The starting design was a 72-residue minibinder set against an acyl-CoA thioesterase from Candidatus Marinimicrobia. All structures and binding effects described here were predicted by computation, and none was measured in a laboratory.

Target sequence: MKYPFQVKYKVAFRDIDMHGVLHHSNFFYYCEKARVALLESSGLPYNSVIDLGLGLVLVEAKLRYFAPVKFDDILVLYLGVSEFKKTSFKILYSLEVNGKKVSEGHTHHVCINLDSGKPIKFPLKLIEAMKTYPVGT

Starting binder sequence: GYYLLERLSSYMRFFPKGAFEIWIKAEGKKVFMRVEDENGKELKAEAKFKNEEEMYEKIDKIWEEFRKELNQ

Backbone model:
């Protein structure tokens, strides 16, 4: 699996539980941050999506956990767009600390019209952004 | 309709202890949830809901049941 986009975060103390490890739920939060960064880098900041009257809504999330993440770890997220369709796409994620995989998974998103709440085809500008960072084989 | 899971991290106050896989999906008026623990034990649940607020209430209840099961 080849991931076209990466971003790094130093794990914040507030995201650590009383046992000194990153809460499993906060892995999804870091995935969200990375997804927003991918969109910005592709030329489509999330505010631009909202300005088009669109939402990229999360309808499915899956993460598998292989190792704990600790305070001060540098969490490296590798991600890209997969299964791009008329109204939906997936983001695939591989999360690493010190070159070792700690988690992997995906999120599934649907493009909706914010006023109607109905799925809508991606406008051309969003299509171009979604094709900037495809996951390769 | 599609329902938003964008508040996932804020609703997972009861994170299942020992979870190795977490999966959640909302489709139509149903939410589906699955957890696999470190021993390969699988917990699955689904629930119907009428609106987004009820969806989150159902998710919270399922997480609590999963947490109790995994802590026993």
């Amino acid at each position: 699996m080849k991931y076209p986009f990466q971003v790094k975060y130093k794990v914040a103390f507030r995201d650590i539980d009383m046992h000194g490890v990153l809460h499993h739920s906060n892995f999804f939060y870091y995935c969200e941050k990375a997804r927003v960064a991918l969109l910005e880098s592709s030329g489509l900041p999330y505010n631009s999506v909202i300005d088009l009257g669109l939402g990229l809504v999360l309808v499915e999330a899956k993460l598998r956990y292989f190792a704990p993440v600790k305070f001060d770890d540098i969490l490296v997220l590798y991600l890209g767009v997969s299964e791009f369709k008329k109204t939906s796409f997936k983001i695939l994620y591989s999360l690493e600390v010190n070159g070792k995989k700690v988690s992997e998974g995906h999120t599934h998103h649907v493009c909706i019209n914010l006023d109607s709440g109905k799925p809508i085809k991606f406008p051309l500008k969003l299509i171009e952004a979604m094709k900037t960072y495809p996951v390769g084989t | 309709g599609y329902y938003l899971l964008e508040r996932l991290s804020s609703y997972m106050r009861f994170f299942p202890k020992g979870a190795f896989e977490i999966w959640i999906k909302a489709e139509g008026k149903k939410v589906f949830m699955r957890v696999e623990d470190e021993n390969g034990k699988e917990l699955k649940a689904e629930a119907k809901f009428k609106n987004e607020e009820e969806m989150y209430e159902k998710i919270d209840k399922i997480w609590e049941e999963f947490r109790k099961e995994l802590n026993q």

The binder's first strand ran along a target strand, with binder F20, I22, I24 and A26 forming backbone hydrogen bonds to target Y65, L63, A61 and V59, respectively. The long loop preceding it lay across target V57 to V59 and reached the helical residues H24, S25 and F28. Each step edited the incumbent, meaning the best binder so far, and was compared with it.

Step 1 was W23Q, at a strand tryptophan that hydrogen-bonded to target E60 and rested against E60 and K62. Our calculations indicated that it disfavored complex formation. Glutamine kept the hydrogen bond and the K62 contact but stopped packing on E60, and binder Y2 and L4 also lost contacts. The broad ring probably supplied coverage that a hydrogen bond could not replace.

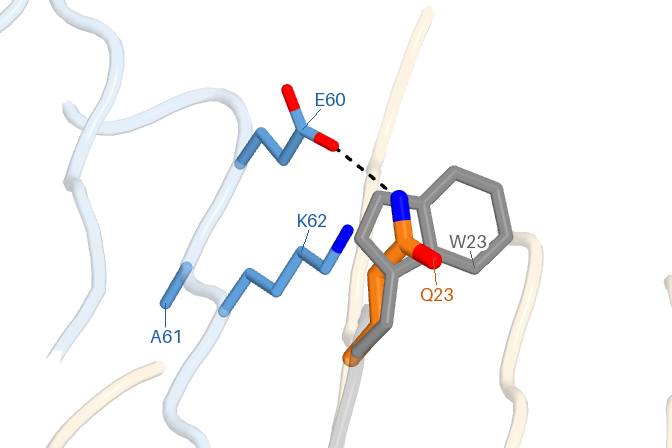
W23Q beside target E60, A61 and K62, with the old side chain gray, the new one orange and target residues blue. Dashes in these pictures mark polar contacts in a single prediction; only those that persist from model to model count as bonds in the text.

Step 2 combined F15N/I24R. Loop residue F15 had lain against target H24 and S25, while I24 bonded to the A61 backbone. The predicted effect on affinity was severely detrimental. The variant could not be placed reliably on the target, so its contacts were unknown. Either swap of a hydrophobic side chain for a polar one could have been responsible.

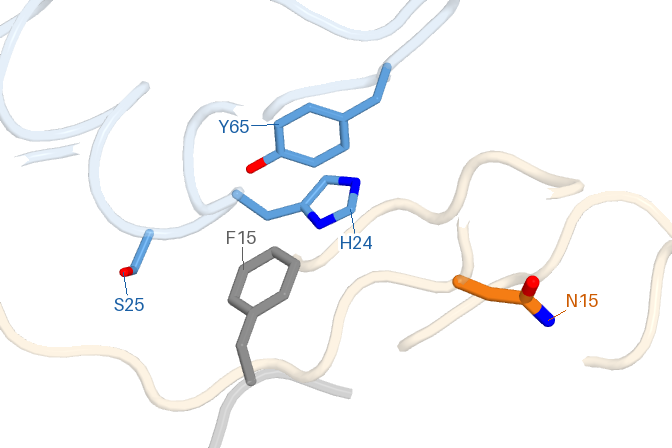
F15N near target H24, S25 and Y65, with the variant overlaid on the earlier design's pose.

Step 3 made L4D in the loop, where leucine had touched target V57. The modelled interaction gained strength over the incumbent, and L4D was carried forward. Aspartate stayed against V57 and added a hydrogen bond to the target's L58 backbone, which leucine's side chain cannot make. This may have settled the loop, since binder Y2 now reached target I112, and binder E6 met E32 and formed a salt bridge with R35.

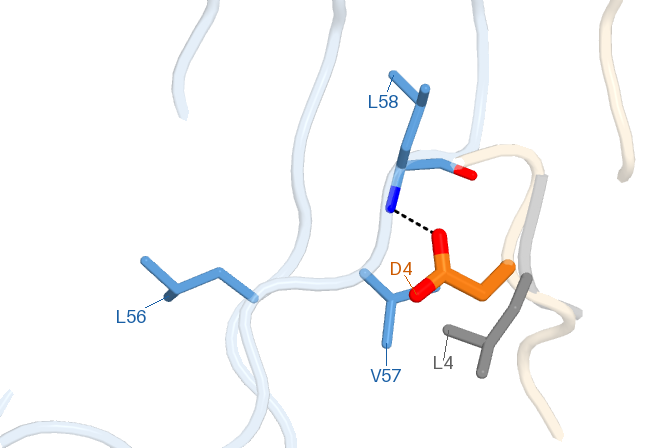
L4D with target L56, V57 and L58.

Step 4 tried A26V, at the strand alanine whose backbone paired with target V59. Recognition of the target was expected to continue essentially unaltered, and the edit was set aside. Valine preserved the pairing and added side-chain contact with V59, apparently too little to matter.

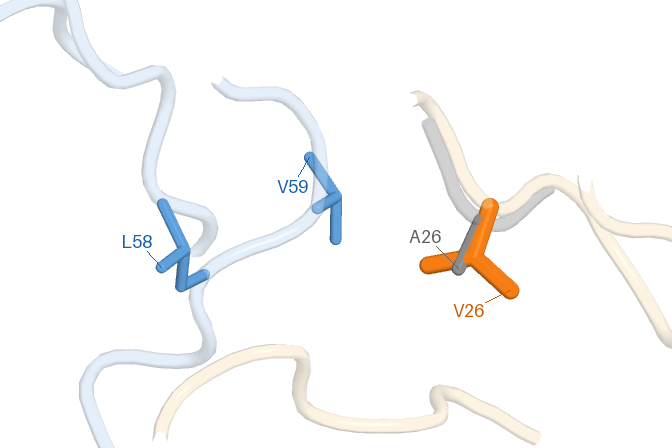
A26V next to target L58 and V59.

Step 5 introduced F14K at a loop position with no lasting target contact. The variant was predicted to bind about as well as the incumbent and was not kept. Lysine found no partner either, which probably explained the tolerance for such different chemistry.

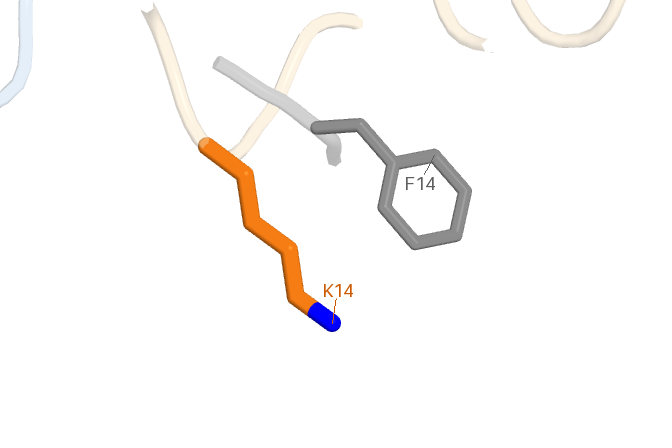
F14K, with no target residue near enough to be drawn.

Step 6 paired E6G/K25R. Loop residue E6 had a salt bridge to target R35 but also pressed against the like-charged E32, and strand residue K25 leaned on target E60. In the model, the pair left binding much as it was, so the incumbent stayed. Glycine only grazed target E32 and L58, arginine formed a salt bridge with E60, and binder I22 lost touch with target Y65. Gains and losses may have cancelled, or each may have been small.

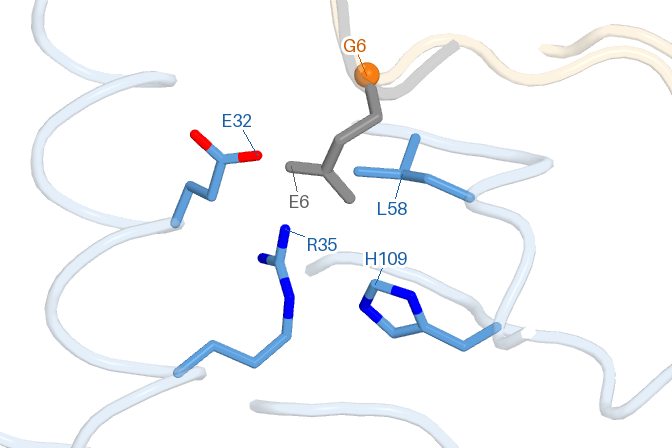
E6G among target E32, R35, L58 and H109.

Step 7 made Y3F/A26V. Loop residue Y3 had only brushed target V57 and L58, and A26 paired with the V59 backbone. Our calculations indicated that the edits were roughly neutral toward complex formation, and they were not retained. F3 bonded backbone to backbone with target L58 and lay against L58 and V59, while V26 again touched V59. The added contacts did not explain the flat result.

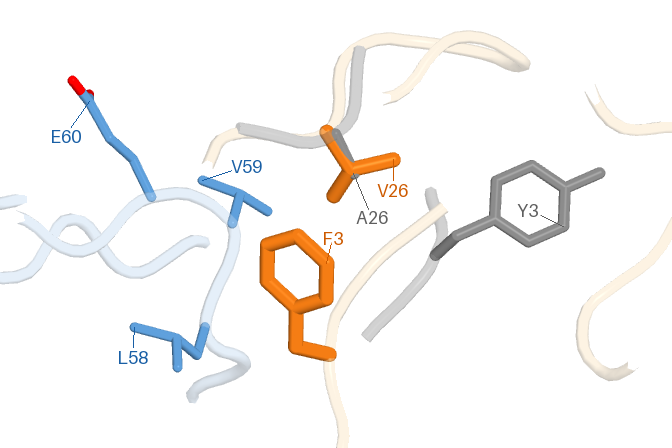
Y3F/A26V by target L58, V59 and E60, with the old binder overlaid on the new pose.

Step 8 was I24A, shortening a strand residue that met target A61 through its backbone. Little effect on affinity was expected, and the incumbent stood. Alanine kept the backbone bond, with some loop contacts shifting elsewhere. Isoleucine's bulk therefore seemed dispensable here.

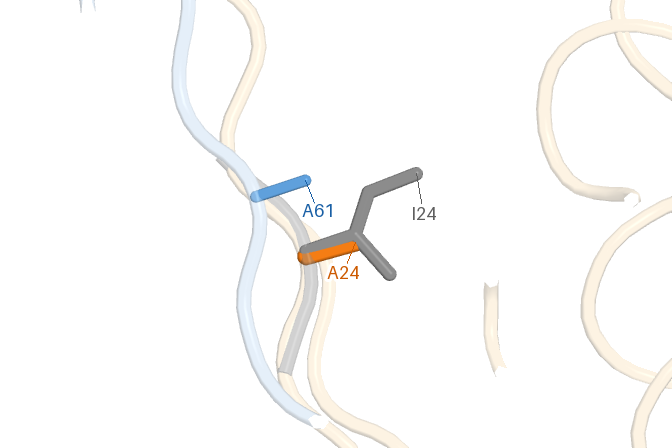
I24A opposite target A61.

Step 9 combined F20W/I24Q. Strand residue F20 had both packed against target Y65 and bonded to its backbone, and I24 paired with A61. The modelled interaction lost a great deal of strength against the incumbent. The backbone bonds survived, but tryptophan lay on target R64 instead of Y65, and binder L8 left target F28. The larger ring may have fitted poorly, or position 24 may have tolerated alanine but not a long polar side chain, which would also fit step 2.

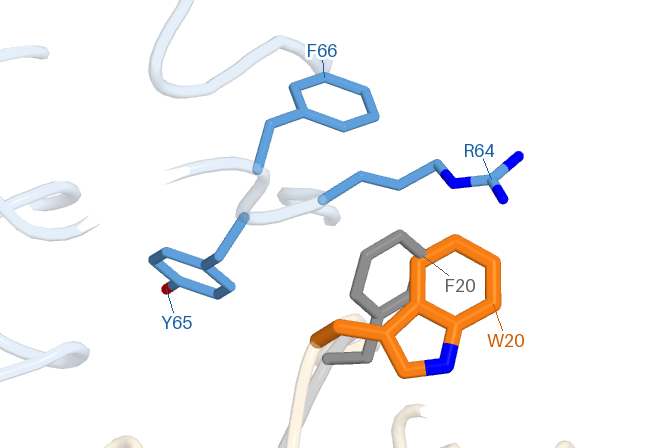
F20W with target R64, Y65 and F66.

Step 10 made E21Y, at a strand glutamate that lay against target K62 and R64 and formed salt bridges with them. Recognition of the target was predicted to deteriorate. Tyrosine still touched these residues but could not pair with their positive charges, suggesting that this patch rewarded an acid more than an aromatic ring.

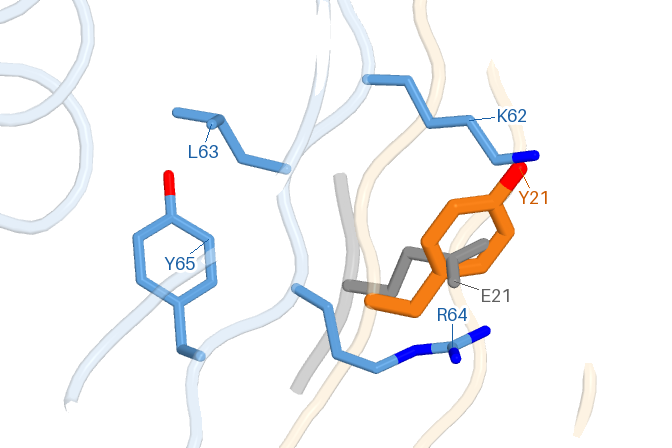
E21Y over target K62, L63, R64 and Y65.

Step 11 tried L5M. This loop leucine had bonded to the target's L58 backbone and nestled against L58 and V59. The variant's computed binding was about the same as the incumbent's, and it was passed over. Methionine preserved those interactions and extended to target E60, so a flexible hydrophobic side chain seemed an adequate substitute.

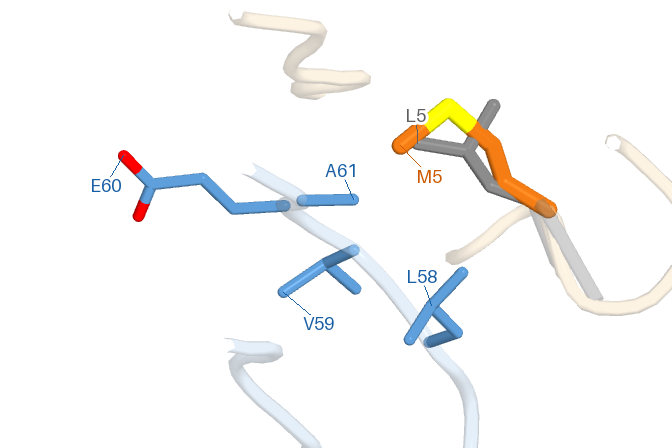
L5M along target L58, V59, E60 and A61.

Step 12 placed F14L at the loop phenylalanine that had no consistent target partner. The edit was predicted to leave binding about as it was, and the incumbent remained. Leucine only skimmed target H23. As with lysine, the side chain appeared to contribute little to the interface.

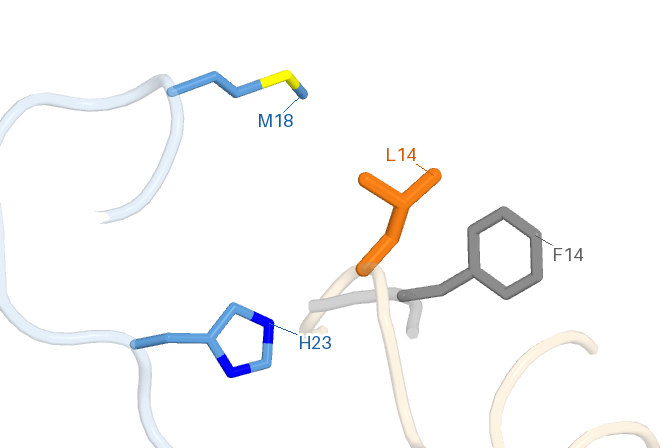
F14L near target M18 and H23.

Step 13 made D4F/I22M. D4 had touched target V57 and bonded to the L58 backbone, while strand residue I22 paired with L63 and sat against F28 and Y65. Our calculations indicated that the pair strongly disfavored complex formation. F4 contacted target V57 and I112 but lacked the hydrogen bond, and the Y2 and E6 contacts gained in step 3 vanished. M22 kept L63 and Y65 but lost F28. A loosened loop, poorer packing at position 22 or both could have accounted for the drop.

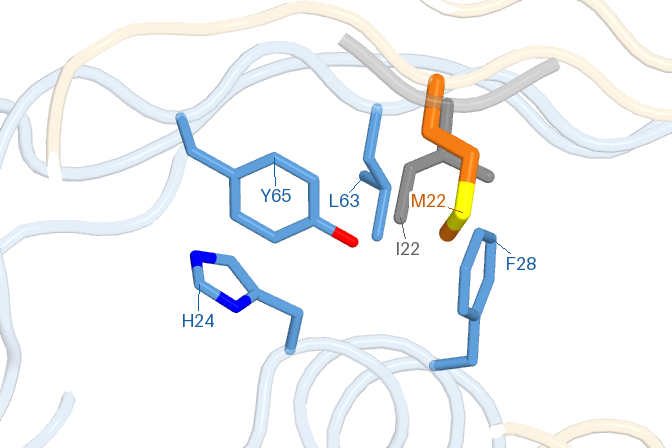
I22M amid target H24, F28, L63 and Y65.

Step 14 combined F20T/A26V on the strand, where F20 had met target Y65 by ring and backbone, and A26 had paired with V59. The predicted effect on affinity was beneficial, and both edits entered the incumbent. Threonine kept only the backbone bond to Y65, and valine added its V59 contact. Since A26V alone had been neutral, F20T was the likelier cause. The contacts did not explain the gain, though a small, β-branched residue may have suited this strand position better than a large ring.

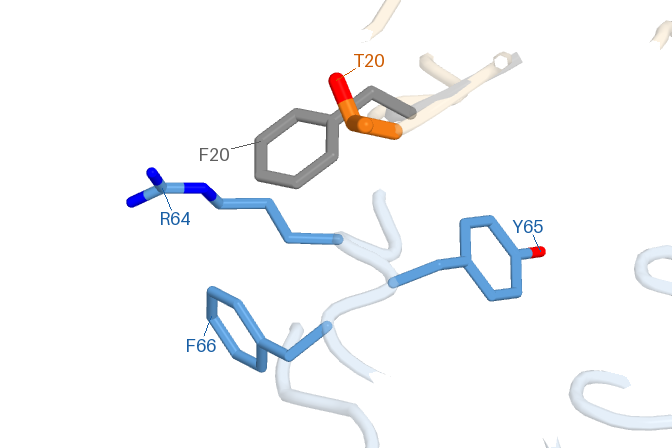
F20T beside target R64, Y65 and F66.

Step 15 changed neighboring loop residues with D4S/L5Q. Both had hydrogen-bonded to the target's L58 backbone, with D4 resting on V57 and L5 on L58 and V59. The modelled interaction was far weaker than the incumbent's. Serine held no stable contact. Glutamine still touched L58 but bonded to target E32 and R35, giving up the backbone bond and V59. The new polar contacts apparently could not make up for the loop's lost hold on the L58 backbone.

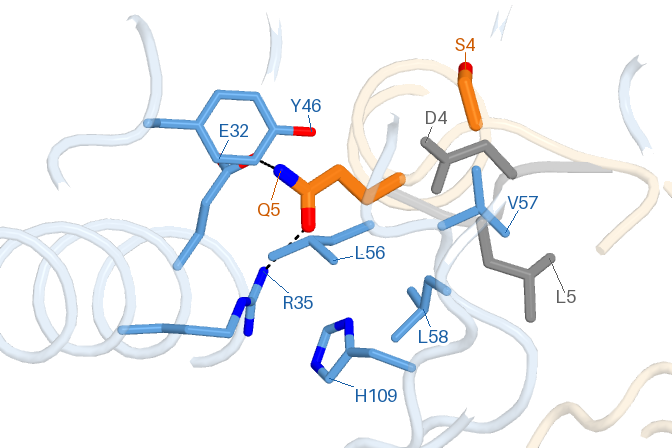
D4S/L5Q with target E32, R35, V57, L58 and neighboring residues.

Step 16 was L5F/I22L. L5 had held target L58 and V59, and I22 had paired with L63 while contacting F28 and Y65. Recognition of the target was expected to deteriorate sharply. L22 kept the same partners, but F5 moved toward target F28 and A61, still touching L58, and neither it nor D4 bonded to the L58 backbone any longer. The rigid ring may have displaced the loop in a way methionine had not, although a cost from I22L could not be excluded.

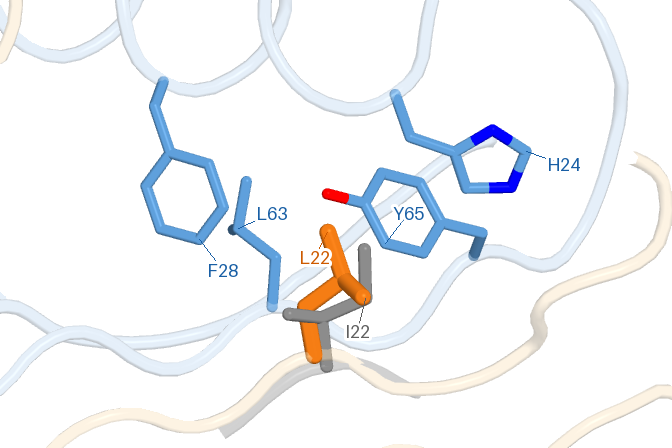
I22L surrounded by target H24, F28, L63 and Y65.

Step 17 made S9L/F14P in the loop, where S9 had rested on target S25 and F14 had just brushed H23. The variant was predicted to bind better and became the incumbent. L9 settled against a hydrophobic patch formed by target F28, L58 and A61, while proline made no regular contact. Binder S10 also gained a backbone hydrogen bond to target S25, and binder R13 reached H23. Covering the patch was a plausible reason, but proline may also have helped by shaping the loop, and neither edit was tested alone.

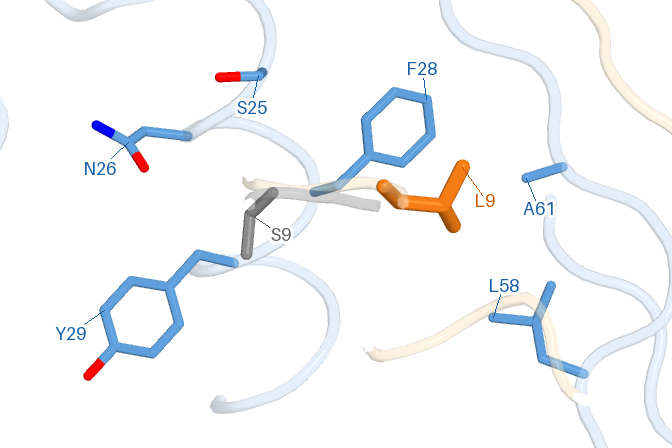
S9L with target S25, N26, F28, Y29, L58 and A61.

That variant, L4D/S9L/F14P/F20T/A26V, was the best overall, with a confidently modelled interface and far better predicted binding than the start.

Final binder sequence: GYYDLERLLSYMRPFPKGATEIWIKVEGKKVFMRVEDENGKELKAEAKFKNEEEMYEKIDKIWEEFRKELNQ

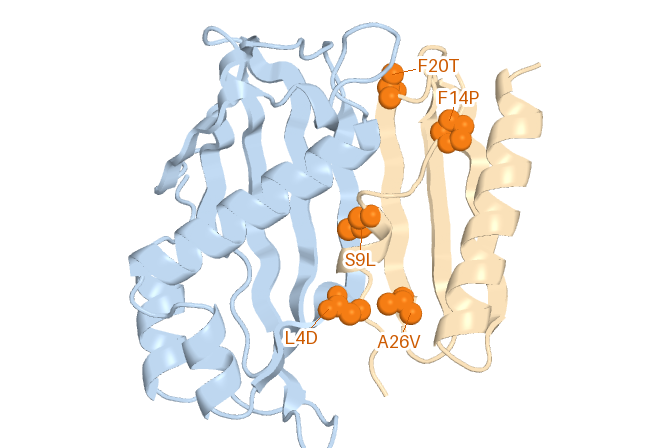
The whole final complex, with the target pale blue, the binder pale orange and side chains that differ from the start as orange spheres.

For this target, the predictions favored a binder strand paired with target V59 to Y65 and a loop fastened to the L58 backbone. In the binder's loop, they favored aspartate at 4, leucine or methionine at 5 and, with less certain credit, leucine at 9 against the F28 patch. On its strand, they favored threonine at 20, an acid at 21 facing target K62 and R64, and tryptophan at 23 over E60 and K62. Binder F15 and I22 lay against the target's H24, F28 and Y65 region and seemed worth keeping, though they were changed only in pairs. Position 14 tolerated varied side chains, and alanine or valine served at 26.

The predictions argued against removing the charge at binder position 21, replacing the ring at 23 with glutamine, and edits that cost the loop its bonds to target L58. Tryptophan at 20 and long polar residues at 24 were also suspect, on the evidence of paired edits alone.